# Minibinder substitutions against a Bacteroidota PIN domain-containing protein

The starting design was a 92-residue helical minibinder set against a PIN domain-containing protein from Bacteroidota.

Target sequence: MTSTNVFVDSNVILYLFDKDGAKKEIAERIIAGSPYINSQVLVEVGNVCKKKFGYSKSDIIGIWADLISDCLCVGLEESTMKAAIDLIKRYDFQFFDSIIVASAIEVKCSTLFSEAMQDGLIVSGTLTISNPFN

Starting binder: MSEEDGFFSPSAKNRRLYFRFLMRIARASPAVLRESSDPVERAVAEEIIRRVNEAIFSLDFSDLATPEGVARTMRAMEAHLARAAAEVRRRN

This is the structural model for those sequences.
């Protein structure tokens, strides 16, 4: 593993399914570092792959297998959800965002890559949210 | 789904193949190497991991456009890492 302190949001991973280009290349290099993802990321990726990109169930199973193999995929626990509740109260995160951030803190990541969250925000003094495309 | 572009394109598959090759090298028994009583071998393992990290961020994707390009790039990386390991051993 080249880095174990990085967590990746679904909106960054989804660039893997775009045509070749700068954002796809950045996403590919991020995945090559074996970042953390969680079960919510897999579900969101699968849903968008089906709805937007028209991938079959067979294709999505292959995409999930590849992401699970290439990443450190963690589950959602009661502790994760309790942490997400606190984050909503303290930072006013959207519901899905709070779960991603909570997971990243729980596994002790220092960086969360996301295009949709506030770039540069430091959460709980330990996690920096970063847009890798800026 | 286009075979010429997207997640399942040959070029994307070639890139994933190479990145998995790099990660297998970086993951090859690092706990065993870090737990080794030989500090020289631990230094070698650390250097290899460093070089793999550099390769991930410096690689020119055009080198991976064909299966032949992938194979050539893998051989060059193996030679590069072997030289780096030998240099660390000479210094220690």
């Amino acid at each position: 593993m080249t880095s174990t302190n990085v967590f990746v949001d679904s909106n960054v991973i989804l660039y893997l399914f775009d045509k070749d280009g700068a954002k796809k290349e950045i996403a590919e290099r991020i995945i090559a570092g074996s970042p953390y993802i969680n079960s919510q990321v897999l579900v969101e990726v699968g849903n968008v792959c089906k709805k937007k990109f028209g991938y079959s169930k067979s294709d999505i199973i292959g995409i999930w297998a590849d992401l699970i193999s290439d990443c450190l995929c963690v589950g959602l626990e009661e502790s994760t959800m309790k942490a997400a509740i606190d984050l909503i109260k303290r930072y006013d995160f959207q519901f899905f965002d709070s779960i991603i951030v909570a997971s990243a803190i729980e596994v002790k990541c220092s960086t969360l890559f996301s295009e949709a969250m506030q770039d540069g925000l430091i959460v709980s003094g330990t996690l920096t949210i970063s847009n890798p495309f800026n | 789904m286009s075979e010429e572009d997207g997640f399942f394109s040959p070029s994307a598959k070639n890139r994933r193949l190479y990145f998995r090759f790099l990660m297998r090298i970086a993951r090859a028994s690092p706990a065993v190497l870090r737990e080794s009583s030989d500090p020289v071998e631990r230094a070698v393992a650390e250097e290899i991991i460093r070089r793999v990290n550099e390769a991930i961020f410096s690689l020119d994707f055009s080198d991976l456009a064909t299966p032949e390009g992938v194979a050539r790039t893998m051989r060059a990386m193996e030679a590069h890492l072997a030289r780096a390991a030998a240099e660390v051993r000479r210094r220690n």

The binder's N-terminal loop laid F7 against target L16, F17, I63 and D66, and F8 against target Y55, D59 and I63. On helix 1, R15 formed salt bridges with target D20 and E28, and R20 with target D66 and D70. Binder I56, F57, L59 and F61 surrounded target R29.

All structures and effects on binding described here were computed, not measured. Each trial was compared with the parent sequence, meaning the best design up to that point.

## Trial 1: L59V

L59V greatly improved predicted binding and entered the parent sequence. Leucine and valine alike made a backbone hydrogen bond to target R29, so the contacts did not explain the gain. The shorter, β-branched side chain may have suited the loop after helix 2.

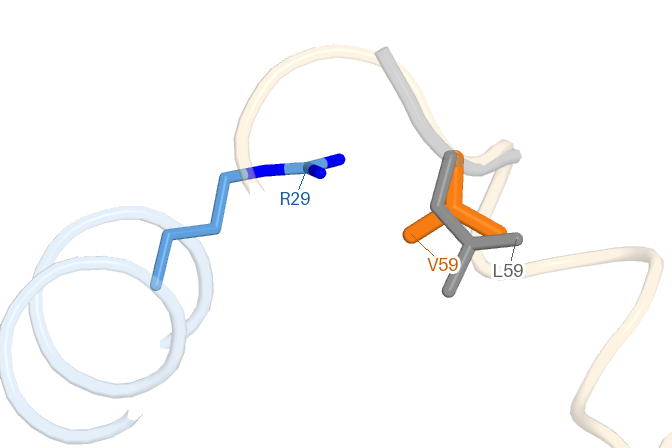
L59V beside target R29, with the old side chain gray, the new one orange and the target blue. The close-ups each come from a single predicted structure, whose polar contacts are dashed; the text goes by what most predictions agree on, which may be fewer bonds.

## Trial 2: F7Y

F7Y outperformed the parent sequence in silico and was kept. The loop residue retained its packing and its backbone hydrogen bond to target Y55, while adding a hydrogen bond to target D66. The hydroxyl probably helped by pairing with the acidic rim of a hydrophobic patch.

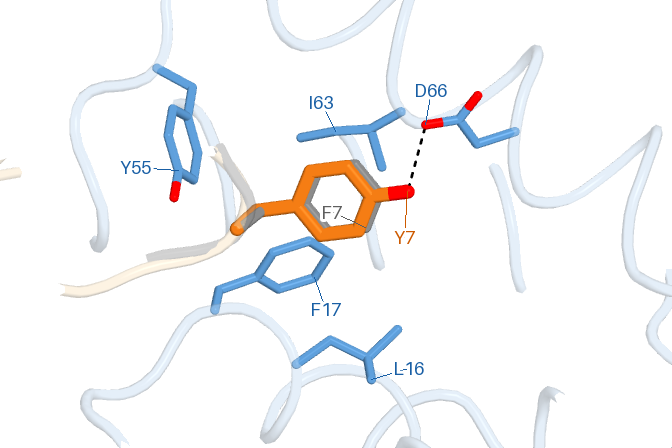
F7Y among target L16, F17, Y55, I63 and D66.

## Trial 3: F19W

F19W left predicted binding essentially unchanged and was not adopted. On helix 1, tryptophan lay against target E28 and A32 as phenylalanine had. Its extra hydrogen bond to E28 brought no evident benefit.

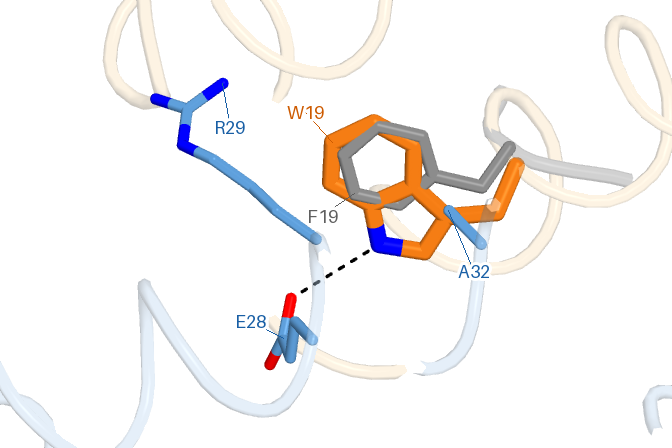
F19W with target E28, R29 and A32.

## Trial 4: S58N

S58N was about level by the score, so serine stayed. Either residue on helix 2 only grazed target R29. Neighbouring binder F57 exchanged its packing against R29 for a backbone hydrogen bond.

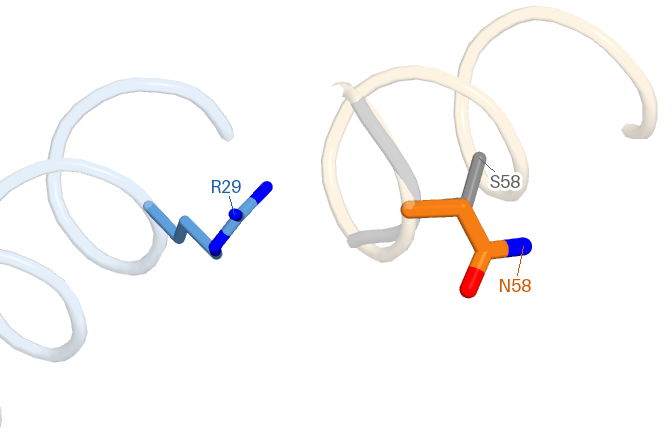
S58N near target R29.

## Trial 5: F57D

F57D underperformed badly in silico and was dropped. The helix 2 phenylalanine had rested against target R29. Aspartate might seem a natural partner for arginine, but the variant could not be placed reliably, so loss of ring packing was only a tentative explanation.

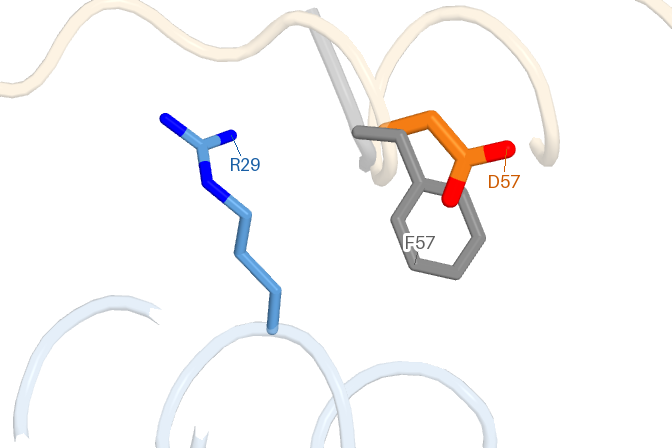
F57D laid onto the earlier design's pose, beside target R29.

## Trial 6: F19H

With F19H, predicted binding was sharply reduced, and phenylalanine stayed. Histidine still met target A32 but no longer E28, while binder I56 picked up target M1. The smaller, more polar ring probably covered this surface less well than phenylalanine or tryptophan.

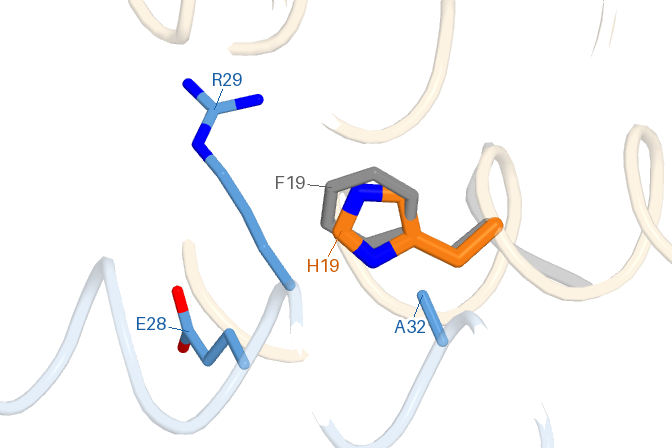
F19H with target E28, R29 and A32.

## Trial 7: Y7I/N53Q

Y7I/N53Q was far inferior by the score and was discarded. Isoleucine kept target L16 and F17 but lost Y55, I63 and D66. Binder F8 also lost target D59, although binder R16 gained a salt bridge to D66. On helix 2, glutamine gave up asparagine's hydrogen bond to the target M1 backbone. The missing ring was a plausible cause, but neither substitution was tested alone.

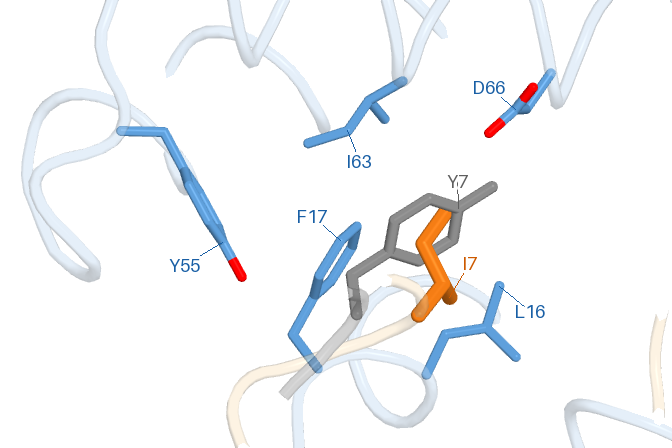
Y7I among target L16, F17, Y55, I63 and D66.

## Trial 8: N53M

N53M roughly matched the parent sequence in silico and was not retained. Packing against target T2 replaced the hydrogen bond to the target M1 backbone, suggesting that this bond was replaceable.

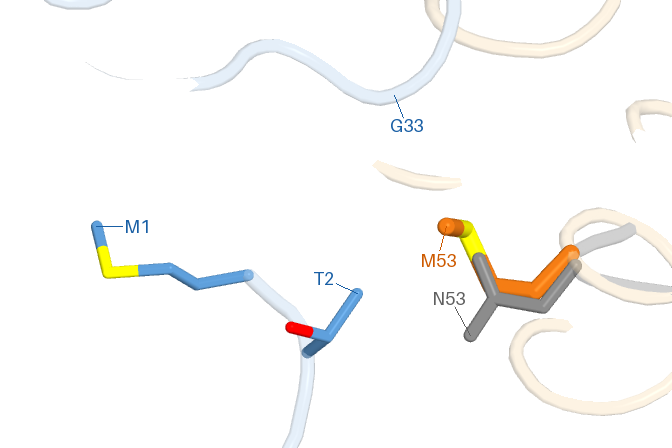
N53M near target M1, T2 and G33.

## Trial 9: F8I

F8I reduced predicted binding and was rejected. Phenylalanine had spanned target Y55, D59 and I63, whereas isoleucine merely brushed F17. Binder Y7 and R20 lost their polar links to target D66, while binder R16 gained salt bridges to D66 and D70. The ring's reach may have helped seat the whole loop.

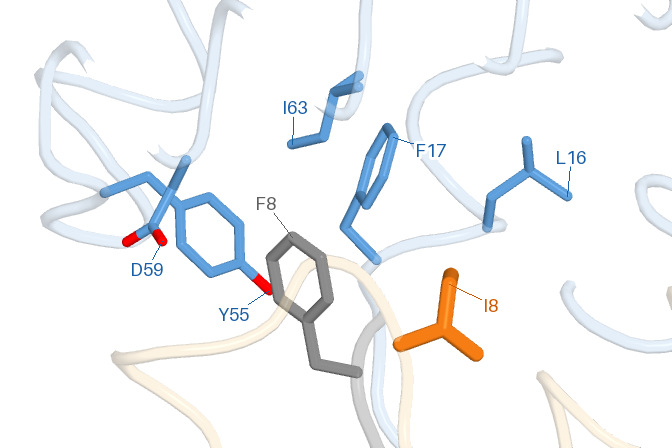
F8I with target F17, Y55, D59 and I63.

## Trial 10: P30E/F57W

P30E/F57W was superior by the score, and both substitutions were carried forward. Where proline had made no lasting contact from helix 1, glutamate lay against target M1 and hydrogen-bonded to the backbone of M1 and T2. Tryptophan's larger ring extended the packing at position 57 from target R29 to I30. Either or both could have supplied the gain.

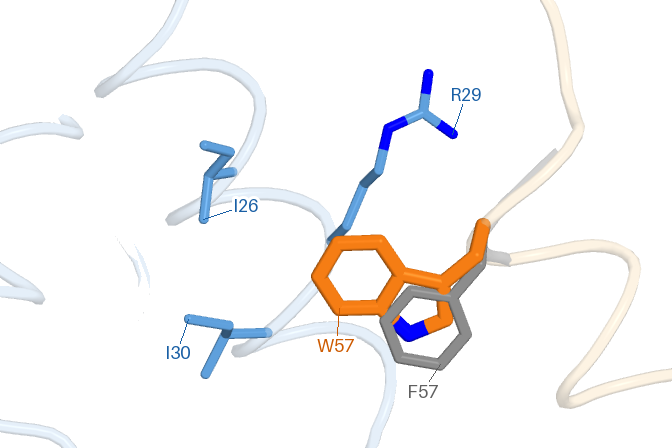
F57W with target I26, R29 and I30.

## Trial 11: M1V/R27K

Predicted binding was about the same with M1V/R27K, and neither was kept. At the binder's N-terminus, valine settled against target F53 and Y55, where methionine had only skimmed F17 and Y55. On helix 1, lysine lost arginine's hydrogen bonds to target S34 and the S69 backbone. The effects may have been small or offsetting.

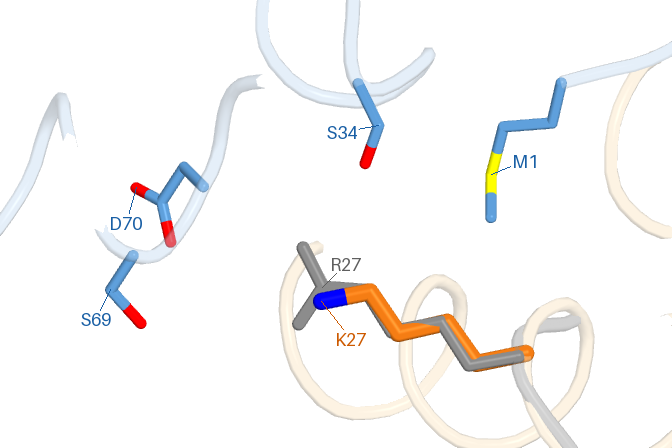
R27K near target M1, S34, S69 and D70.

## Trial 12: Y7V/R27A

Y7V/R27A underperformed by a wide margin in silico and was set aside. Valine reached only target F17, and alanine made no persistent contact. Binder F8 also lost target Y55 and D59, and a new salt bridge from binder R16 to target D66 did not rescue the variant. As in trial 7, a branched aliphatic residue seemed to unsettle the loop, though R27A may have contributed.

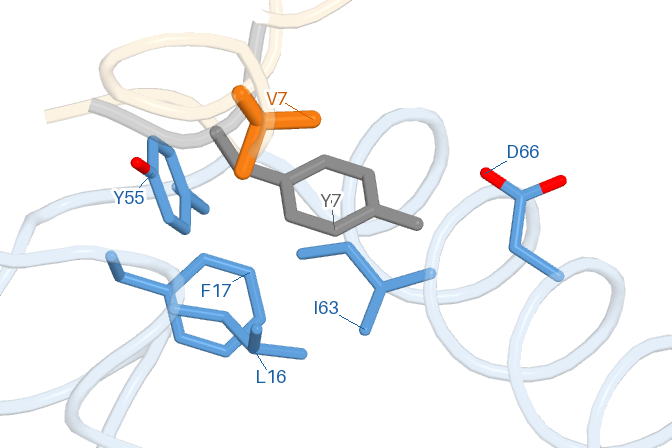
Y7V among target L16, F17, Y55, I63 and D66.

## Trial 13: I49D/V59Y

I49D/V59Y strongly reduced predicted binding and was not kept. Aspartate on helix 2 touched target M1, where isoleucine had lacked a regular partner. Tyrosine lost valine's backbone hydrogen bond to target R29. Its bulk may have distorted the loop, or the new charge may have disturbed the binder's own packing.

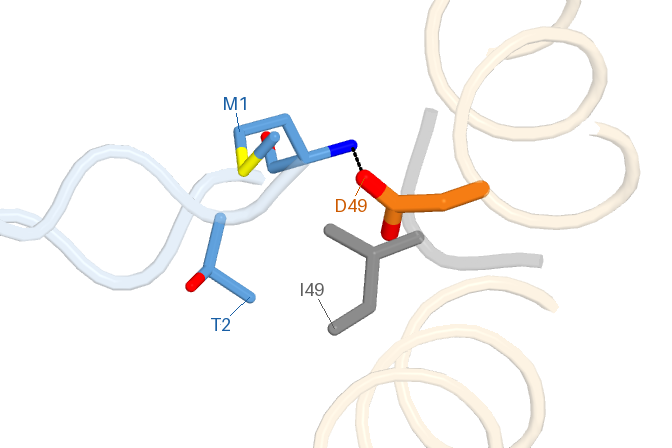
I49D near target M1 and T2.

## Trial 14: R27T/I56Y

By the score, R27T/I56Y was much inferior, and the parent sequence stood. Threonine lost the hydrogen bonds to target S34 and S69. On helix 2, tyrosine gained target G33 and a hydrogen bond to the A32 backbone, but surrendered isoleucine's packing against M1 and R29. Binder E30 also lost its bond to target M1. The ring may have fitted poorly, but its effect was not isolated.

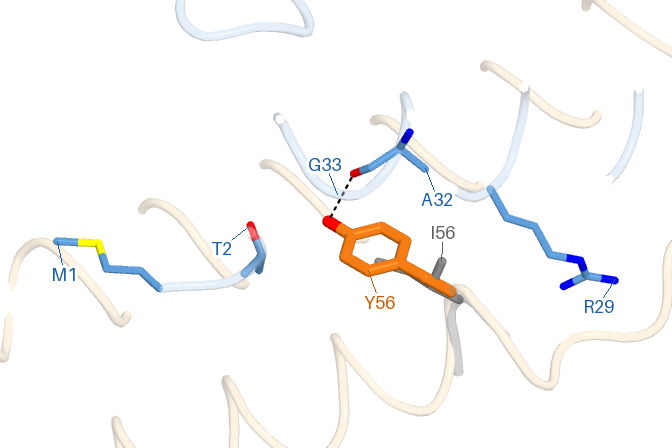
I56Y with target M1, R29, A32 and G33.

## Trial 15: R20H/W57E

R20H/W57E performed much like the parent sequence in silico and was not adopted. Histidine replaced the salt bridges to target D66 and D70 with a hydrogen bond to D70. Glutamate traded tryptophan's packing for a backbone hydrogen bond to target R29. New contacts, binder M1 with target Y55 and binder S11 with target D20, may have compensated. A ring at position 57 was evidently dispensable in this setting, despite the F57D result.

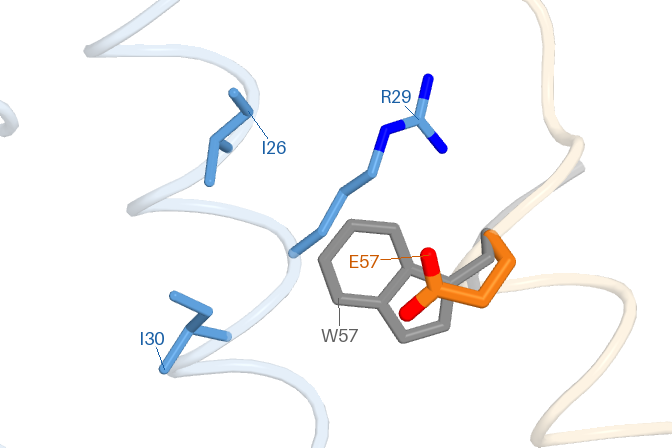
W57E with target I26, R29 and I30.

## Trial 16: R27K

R27K alone made no appreciable difference to predicted binding, and arginine stayed. Lysine only brushed target S34, so arginine's hydrogen bonds to S34 and the S69 backbone appeared to matter little.

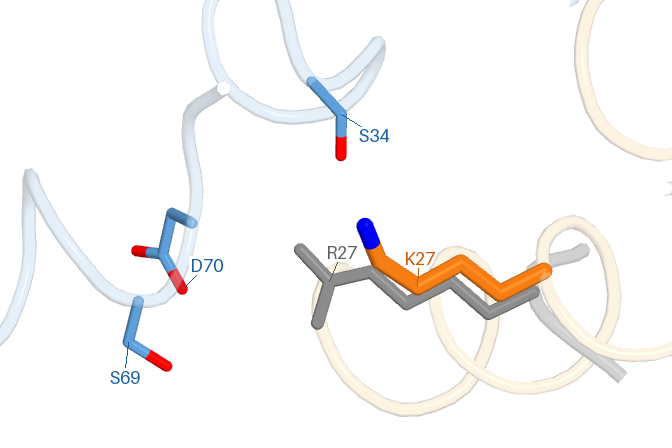
R27K near target S34, S69 and D70.

## The best design and what the predictions favored

The best design came from trial 10 and carried F7Y/P30E/F57W/L59V. It far outperformed the starting design in silico, and its interface was modelled with confidence.

Final binder: MSEEDGYFSPSAKNRRLYFRFLMRIARASEAVLRESSDPVERAVAEEIIRRVNEAIWSVDFSDLATPEGVARTMRAMEAHLARAAAEVRRRN

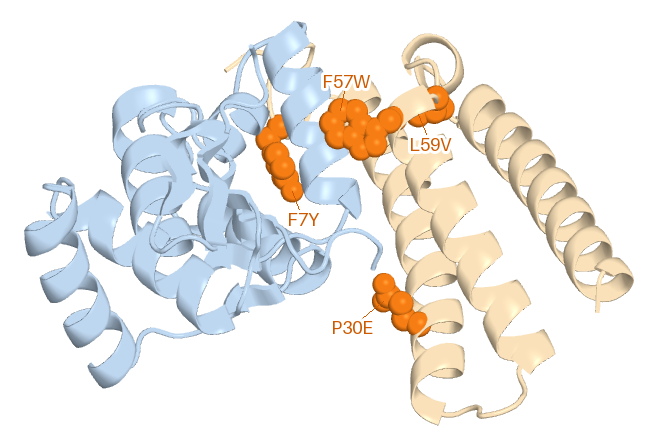
The final complex, with the target pale blue, the binder pale orange and the substituted side chains as orange spheres.

The predictions favored aromatic residues at binder positions 7 and 8, covering target L16, F17, Y55 and I63, with tyrosine at 7 bonding to D66. Position 19 was best served by phenylalanine or tryptophan over target E28 and A32. Around target R29, valine at 59 gave the clearest single gain, and isoleucine remained at 56. Glutamate at 30 and tryptophan at 57 were favored as a pair. Binder R15 and R20 complemented the target's acidic residues, although R15 was never varied and R20H was tolerated alongside W57E.

Binder positions 27, 53 and 58 accepted lysine, methionine and asparagine, respectively. The predictions argued against F8I, F19H and F57D. Less certainly, since these came only in pairs, they also disfavored branched aliphatic residues at 7, aspartate at 49, and tyrosine at 56 or 59.